Student: The target is an HdeA/HdeB family protein from Alphaproteobacteria: MKLVIAICCTTMLVTCQEAAAATPALSAVDFSTMSCEQFWQRTPASDRGPFLFWLSGYFGHKKSSPVLDPASFTEKTKALADYCAKQPGDNVLSAAEKAFSD

The starting binder is a nanobody: QVQLVESGGGLVQAGGSLRLSCAASGFIASLDAMAWFRRAPGKEREFVAAIDLDDGITFYTDSVKGRFTISRDHAKNTVSLQMNSLRPEDTAVYYCAASPFFFFPRYEDYYAYWGQGTRVTVSA

Folding the sequences together gives this model.
């Protein structure tokens, strides 16, 4: 009994490792089912940057321009974050469409 | 909406130290990066230091390496800049900046939110 409990605590299989690995954010991501709150507050910070660049490209495709303008990207990202702060229950894909479409 | 407020600026003798603080309020869950920039009289604003708010990785401009330390107090949602061995050349208005992402930390165009600045004067 003690050896099994000690091994479980040492490996942290049930309590510690499950807390750390329970729901990885980087399996398939569908922004059409994600709220602003889920994107900004429940998504790991290291994932949000890549997601923002992907959303920018997704909505900017119609221009056929390969140009990334840092100031424009940052301004649009700020607009998305500011909108989501006021509307945490809104769909993030709809909000991103407004922010990243000219 | 995120607001940034700097504090801790002032007048100090060369060789002295100051600690700047930047308090973030509002939708701070959106932030992934915070940084310090400075503008000396008659010059363009330049990068000083940045920190990734998730993993704590830091980046510094060469002229402040070993003298300045950027750090985060996640309990208070503040970022500090400890400035040691100050020189007259460090005289500037220091600005706190923040962004929803940590890319290209030297480039001010990637920072979405800015404080109003705090003045640091280093006398000879």
């Amino acid at each position: 009994m003690k050896l099994v409990i000690a091994i479980c605590c040492t490996t942290m299989l049930v309590t510690c490792q499950e807390a750390a690995a329970a729901t990885p954010a980087l399996s398939a991501v569908d922004f059409s089912t994600m709220s602003c709150e889920q994107f900004w507050q429940r998504t790991p910070a290291s994932d949000r940057g890549p997601f923002l660049f992907w959303l920018s490209g997704y909505f900017g495709h119609k221009k056929s321009s390969p140009v990334l303008d840092p100031a424009s990207f940052t301004e649009k990202t700020k607009a998305l974050a500011d909108y989501c702060a006021k509307q945490p229950g809104d769909n993030v894909l709809s909000a991103a469409e407004k922010a990243f479409s000219d | 909406q995120v607001q940034l407020v700097e504090s801790g600026g002032g007048l100090v003798q060369a060789g002295g130290s100051l600690r700047l603080s930047c308090a973030a309020s509002g939708f701070i869950a959106s932030l992934d990066a915070m940084a310090w920039f400075r503008r000396a009289p008659g010059k363009e604003r330049e990068f000083v230091a940045a920190i990734d708010l998730d993993d704590g990785i830091t980046f510094y401009t060469d002229s402040v390496k070993g003298r300045f330390t950027i750090s985060r107090d996640h309990a208070k949602n503040t970022v500090s800049l400890q400035m040691n061995s100050l020189r007259p050349e460090d005289t500037a208005v220091y600005y706190c900046a923040a962004s929803p992402f940590f890319f290209f930390p030297r480039y001010e165009d990637y920072y979405a939110y800015w404080g109003q600045g705090t003045r640091v004067t280093v006398s000879a």

Tutor: All structures here, and all gains or losses in binding, are computed rather than measured.

Student: How does predicted affinity change with D54L/Y113A in the binder?

Tutor: It falls sharply. In the starting design, binder D54 in CDR2 rests on target A45, while binder Y113 in CDR3 lies against target K78 and hydrogen-bonds to D82. The variant cannot be placed reliably, but alanine could not make that side-chain bond, a plausible cost. The starting design remains the parent, the best so far on which each step builds.

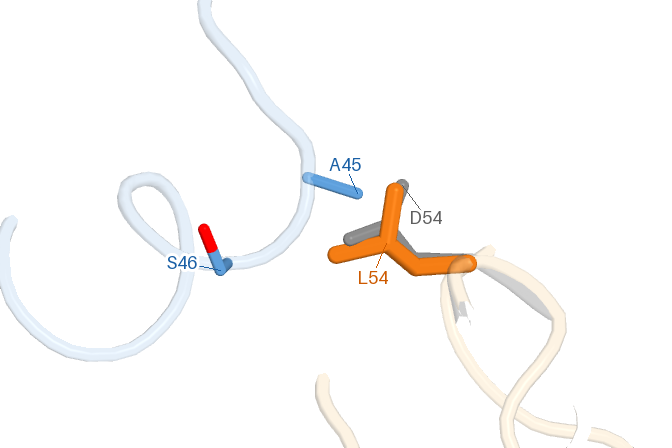
D54L beside target A45 and S46, with the old side chain gray, the new one orange and target residues blue. Here and below, any dashes link polar atoms that lie close in one sampled model; the text counts only contacts that most of the models share.

Student: Can you tell me whether D109A/Y110F improves affinity?

Tutor: No, predicted affinity drops. Both original CDR3 residues touch target P70, and binder D109 also meets target A71 and makes a backbone hydrogen bond to T74. The variant's position is too uncertain to show whether losing the carboxylate or the hydroxyl matters.

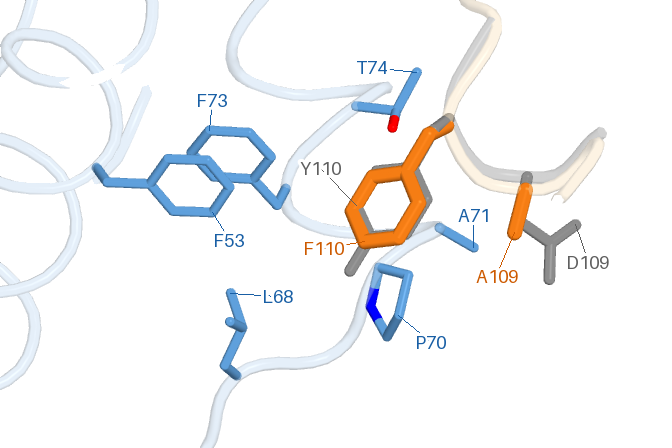
D109A/Y110F with target P70, A71, F73 and T74.

Student: Is A112L/Y113R an upgrade?

Tutor: No, a predicted downgrade. Both original residues lean on target K78. Arginine could bring unwelcome positive charge near that lysine, or leucine could crowd it, but there is no dependable model of this complex to check.

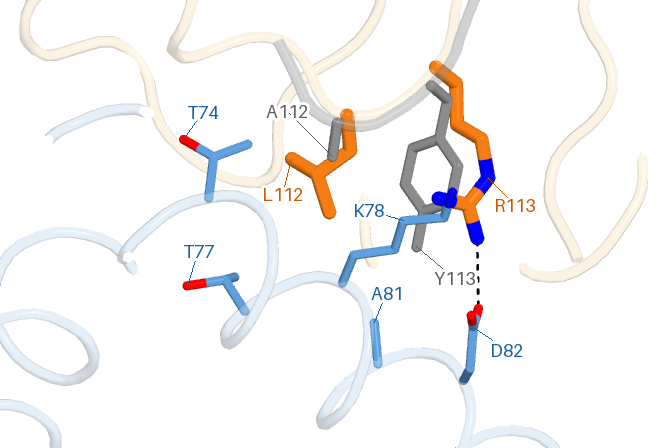
A112L/Y113R with target K78 and D82.

Student: Does P100V/A112V strengthen binding?

Tutor: No, modelled binding gets much weaker. In the parent, binder P100 sits against target W40 and T77, and binder A112 against target K78. Valine branches close to the backbone and may fit awkwardly, though the new contacts cannot be assigned with confidence.

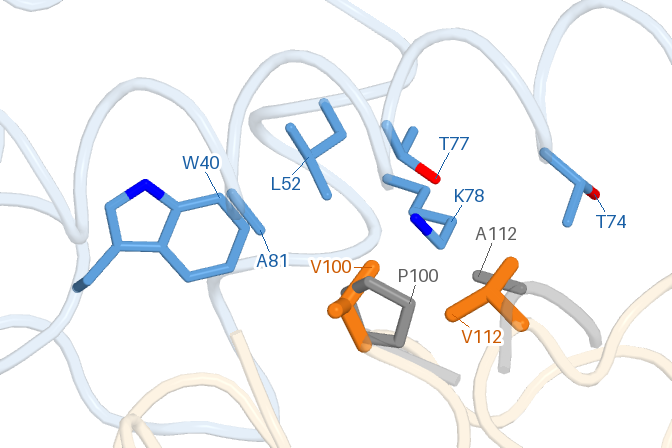
P100V/A112V with target W40, T77 and K78.

Student: Does P100L/F101I give stronger binding than the parent?

Tutor: Yes, much stronger binding is predicted, and this becomes the parent. Binder L100 keeps target W40 and T77 and extends to A81. Binder I101 keeps target F73 and trades T77 for F53. Elsewhere, binder F104 reaches target F53, and binder D52 and D55 meet target K2, the former through a salt bridge. The aliphatic pair probably fits this hydrophobic surface better, though neither substitution can be credited alone.

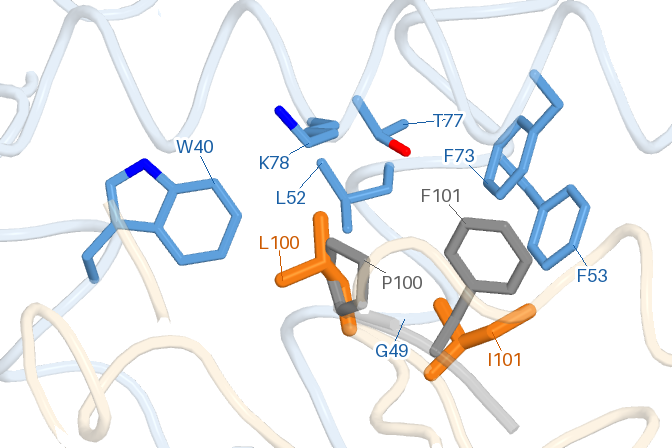
P100L/F101I with target W40, F53, F73 and T77.

Student: What happens to predicted affinity with F104M/Y111T?

Tutor: It holds steady, so the parent stays. Methionine gives up binder F104's contact with target F53, while position 111 only grazes target T74 with either side chain. The contacts with target K2 also vanish as others shift, suggesting that neither these nor the F104 ring are essential.

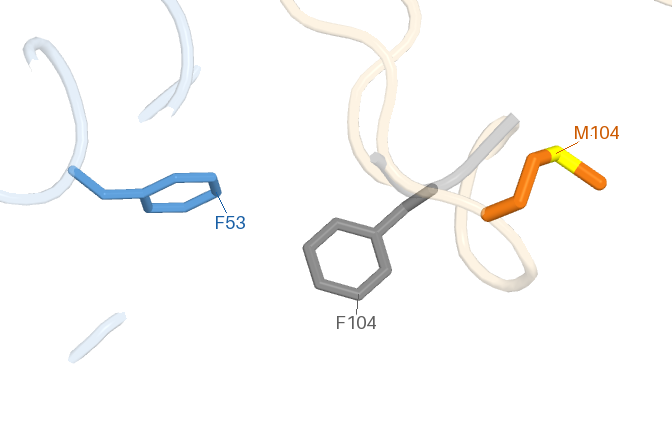
F104M beside target F53.

Student: Does F27L/I101L improve affinity?

Tutor: No, computed affinity drops. Binder F27 in CDR1 spans target W40, A81 and A85, whereas the smaller leucine misses W40. Binder L101 still touches target F53 and F73. The missing aromatic contact is a reasonable suspect, though binder A29 also loses its backbone hydrogen bond to target R48.

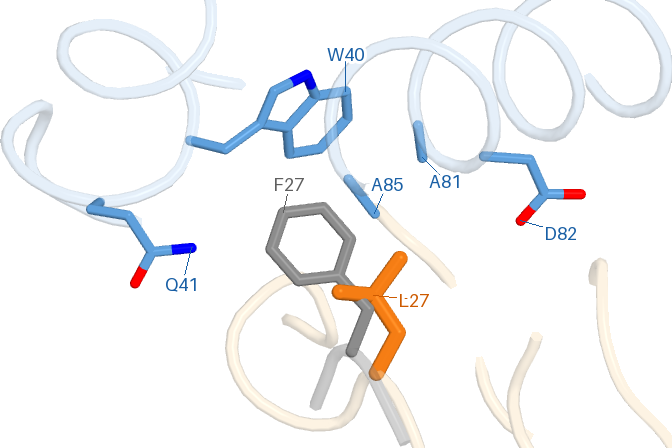
F27L with target W40, A81 and A85.

Student: Would F103H/A112V be an upgrade?

Tutor: No, a large downgrade in the predictions. Histidine retains binder F103's contacts with target G49, P50 and F53, and valine adds target T74 to K78, so their contacts alone don't explain it. A polar ring may suit that nonpolar patch poorly, or valine may crowd the target helix.

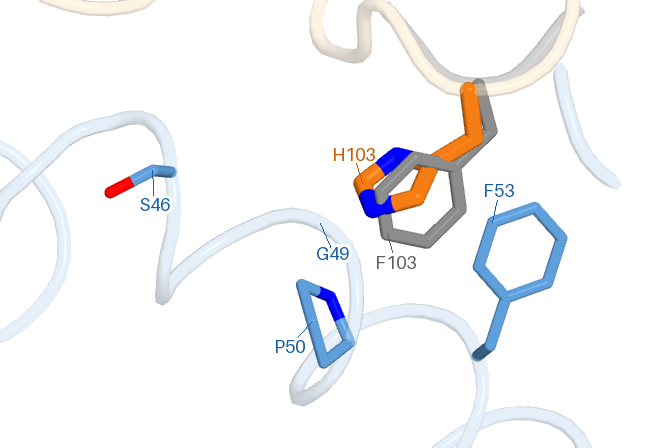
F103H with target G49, P50 and F53.

Student: Is binding strengthened by L100Y/Y110F?

Tutor: No, it is predicted to weaken. Binder Y100 keeps leucine's partners and adds target K78, and binder F110 still meets target F53, P70 and F73. However, binder F27 comes away from target W40 and A81. The bulky tyrosine may displace it from the surface they share.

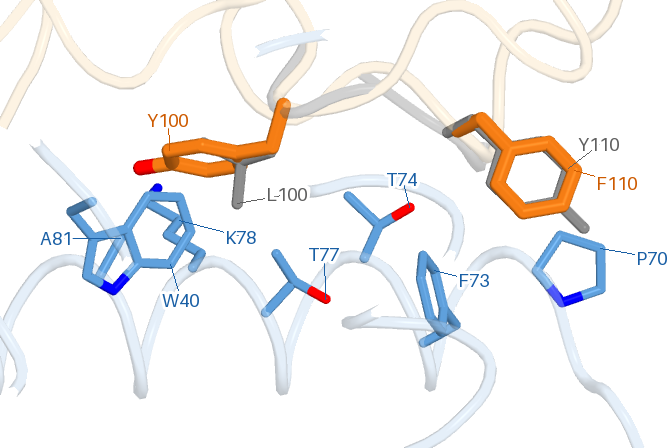
L100Y/Y110F with target W40, P70, F73, K78 and A81.

Student: Does F27D/Y113S bind more tightly than the parent?

Tutor: No, expected binding weakens greatly. Aspartate replaces the ring lying on target W40, A81 and A85 with a negative charge near target D82. Serine loses tyrosine's contact with target K78 and its hydrogen bond to D82. Repulsion and lost packing probably both contribute.

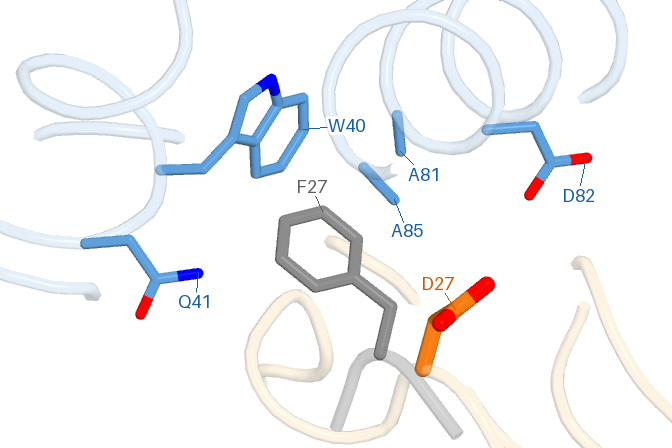
F27D with target W40, A81, D82 and A85.

Student: Describe the change in predicted affinity from F27L/A29Y.

Tutor: It falls. Binder A29 offers a backbone hydrogen bond to target R48, whereas tyrosine lies across target W40, Q41, C84 and A85 and bonds to the C84 backbone. Meanwhile binder L27 has no lasting hold on the target. The new contacts apparently fail to make up for the old arrangement.

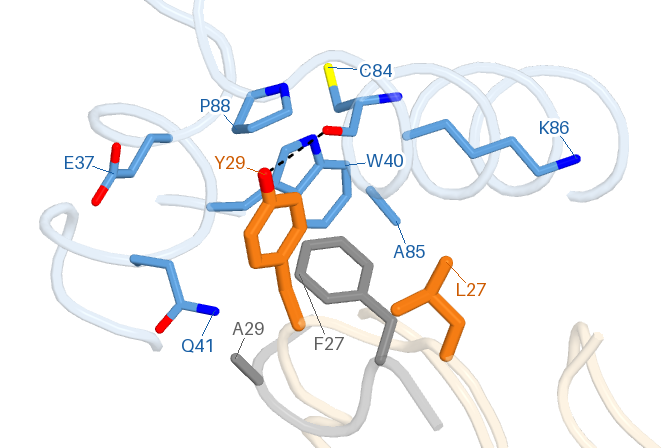
F27L/A29Y with target W40, Q41, C84 and A85.

Student: Tell me whether L31E/F103L improves affinity.

Tutor: No, predicted affinity declines. Binder L31 only brushes target R48, and glutamate finds no stable partner. Binder L103 keeps target F53 but loses G49 and P50. Binder Q1 and A29 also lose backbone hydrogen bonds, so the cost could come from a disturbed CDR1 or from reduced packing.

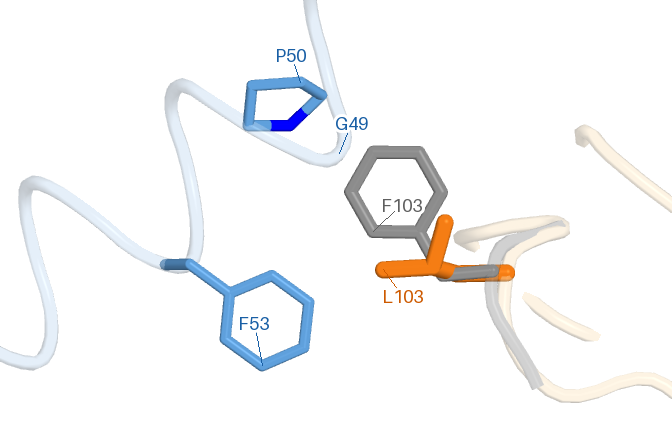
F103L with target G49, P50 and F53.

Student: Does D32A/Y107N count as an upgrade?

Tutor: Yes, a predicted upgrade, and it becomes the parent. Alanine touches target A45 more lightly than aspartate does, and asparagine just reaches target P70, where tyrosine has no persistent contact. Binder D54 gains a hydrogen bond to the backbone of target S46. Removing a charge beside a nonpolar residue may help, but these small shifts give no firm explanation.

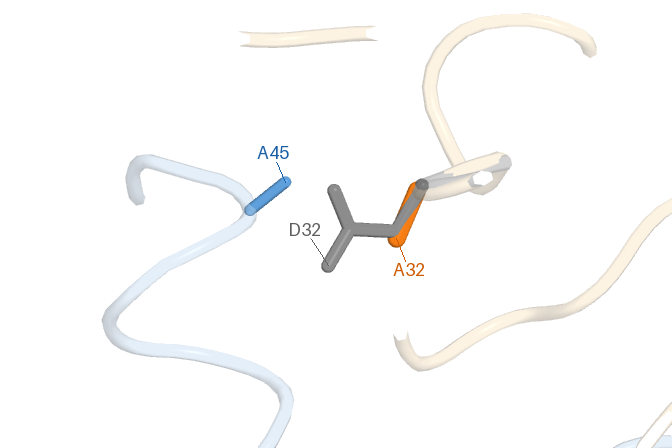
D32A beside target A45.

Student: Does D109L/Y110W strengthen binding?

Tutor: No, modelled binding stays about the same, and neither substitution is kept here. Leucine preserves the contact with target P70 and the backbone bond to T74. Tryptophan adds target L68 to tyrosine's F53, P70 and F73, but the wider reach brings the pair no evident benefit.

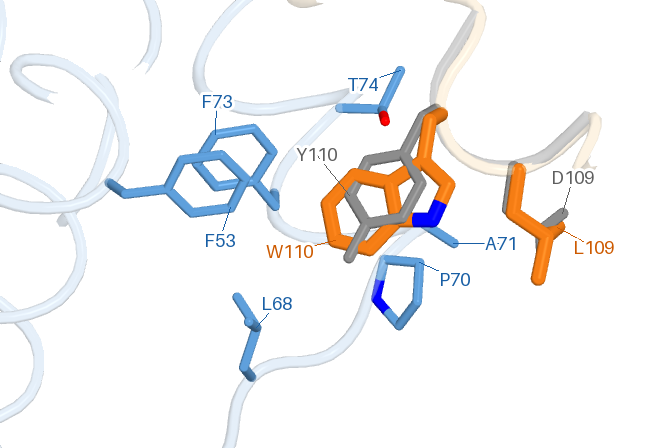
D109L/Y110W with target F53, L68, P70, F73 and T74.

Student: Does S30N/L31D bring stronger binding than the parent?

Tutor: No, computed binding is far weaker. Binder S30 nestles against target W40 and makes a backbone hydrogen bond to R48, while asparagine merely skims A45 and R48. Binder D31 gains a backbone bond to target R48, but binder A29 loses its own. This stretch of CDR1 seems to depend on a precise fit.

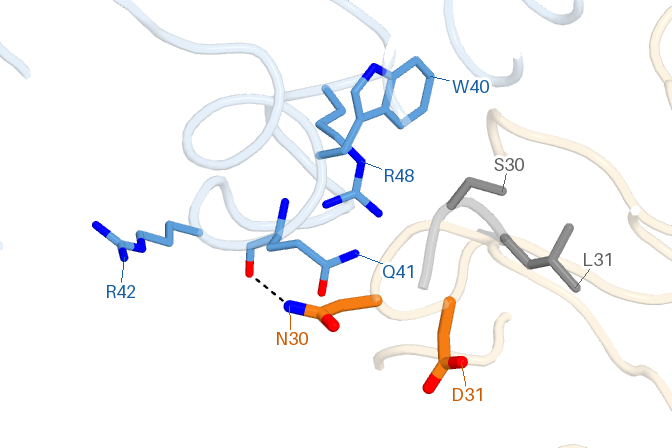
S30N/L31D near target W40 and R48, with the old binder overlaid on the new pose.

Student: How does predicted affinity respond to A33V/F103L?

Tutor: It holds level, and the parent is unchanged. Binder position 33 has no consistent target contact either way. In this parent's model, binder F103 rests only on target F53, which leucine also reaches. Leucine thus seems tolerable, casting some suspicion on L31E in the L31E/F103L step, although the parents differ.

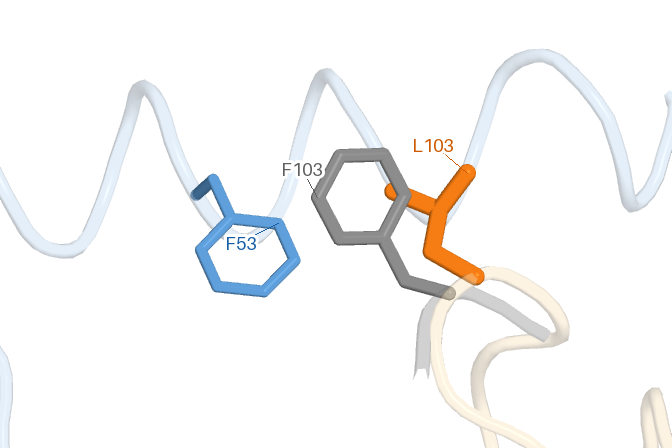
F103L beside target F53.

Student: Is affinity improved by I101F/Y110F?

Tutor: No, it is expected to drop. Binder position 101 touches target F53 and F73 either way, while binder F110 keeps target P70 and F73 but loses F53. A ring at 101 may crowd this shared patch, or the tyrosine hydroxyl may matter. The pair doesn't separate those ideas.

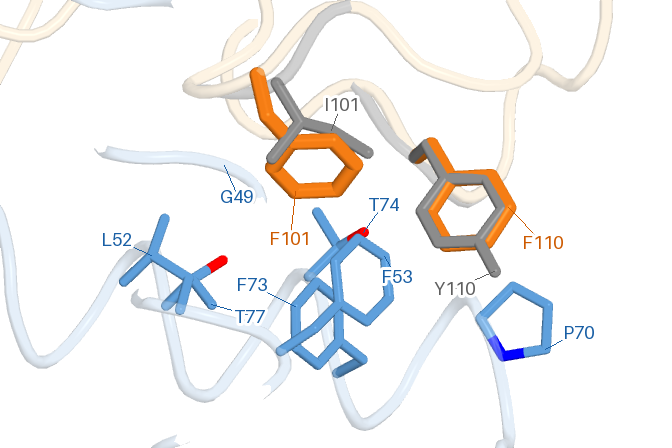
I101F/Y110F with target F53, P70 and F73.

Student: Is F102S/D109L an upgrade?

Tutor: Yes, the predictions make it an upgrade and the new parent. Neither residue at binder position 102 engages the target steadily, and leucine keeps aspartate's contact with target P70 and backbone bond to T74. The contacts leave the gain unexplained. Since D109L/Y110W is neutral, F102S may contribute, perhaps through loop shape, but no variant isolates it.

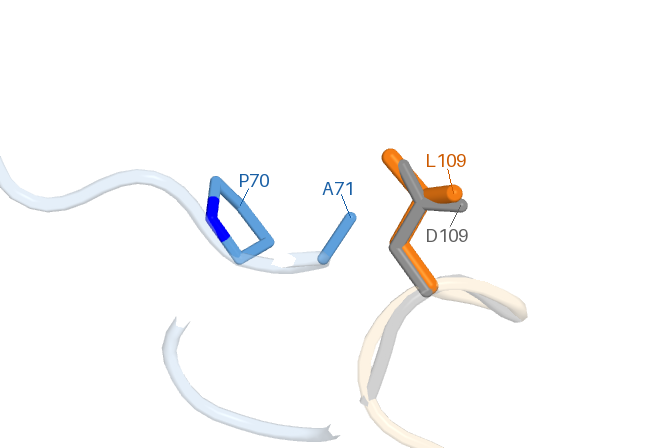
D109L with target P70 and A71.

Student: Does F59W/L109Q make binding stronger?

Tutor: No, predicted binding is about the same, so the parent stands. Binder position 59 has no regular target partner with either ring. Glutamine, like leucine, touches target P70 and keeps the backbone bond to T74, which may explain the tolerance.

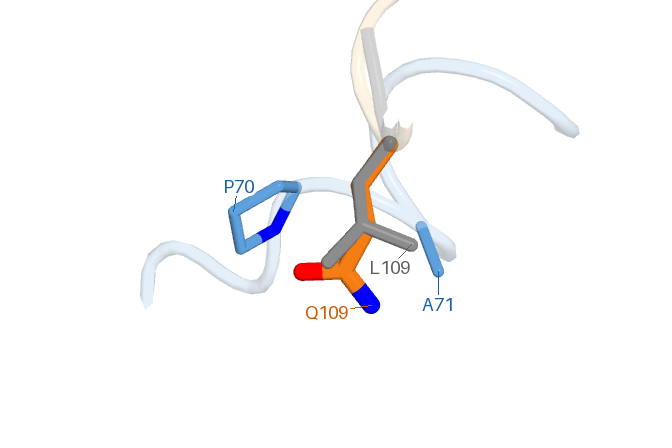
L109Q with target P70 and A71.

Student: Which design ranks best overall?

Tutor: The one carrying D32A/P100L/F101I/F102S/Y107N/D109L, predicted to bind far better than the start. Its sequence is: QVQLVESGGGLVQAGGSLRLSCAASGFIASLAAMAWFRRAPGKEREFVAAIDLDDGITFYTDSVKGRFTISRDHAKNTVSLQMNSLRPEDTAVYYCAASLISFFPRNELYYAYWGQGTRVTVSA

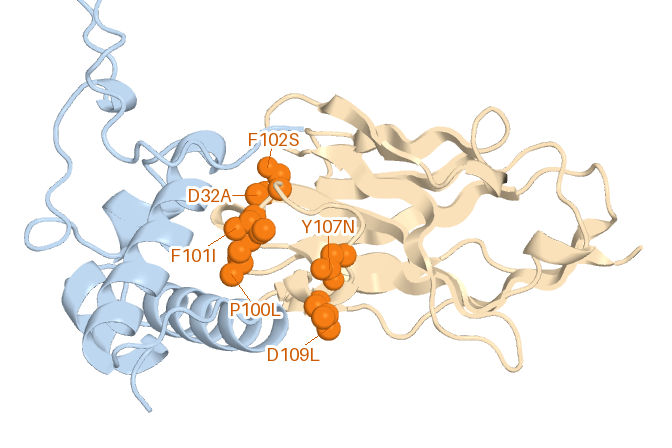
The final complex, with the target pale blue, the binder pale orange and side chains that differ from the start as orange spheres.

Student: What does this target want from a binder?

Tutor: The predictions favor well-fitted hydrophobic side chains on two patches. Around target W40, T77, A81 and A85, they favor an aromatic ring at binder position 27 and leucine at 100. Around target F53, P70 and F73, they favor isoleucine at binder position 101, a nonpolar phenylalanine or leucine at 103, and tyrosine or perhaps tryptophan at 110.

Hydrogen bonds flank those patches. Small binder residues A29 and S30 make backbone bonds to target R48, and binder Y113 bonds to target D82 while sharing K78 with the binder's small A112. Binder position 109 makes a backbone bond to target T74 and accepts leucine or glutamine.

The predictions disfavor variants that remove the binder's rings at 27 or 113, put acids at 27 or 31, enlarge 29, 30 or 112, or carry valine or tyrosine at 100, histidine at 103 or phenylalanine at 110. Because the substitutions come in pairs, each single-position preference is an inference, and extra contacts alone do not ensure better predicted binding.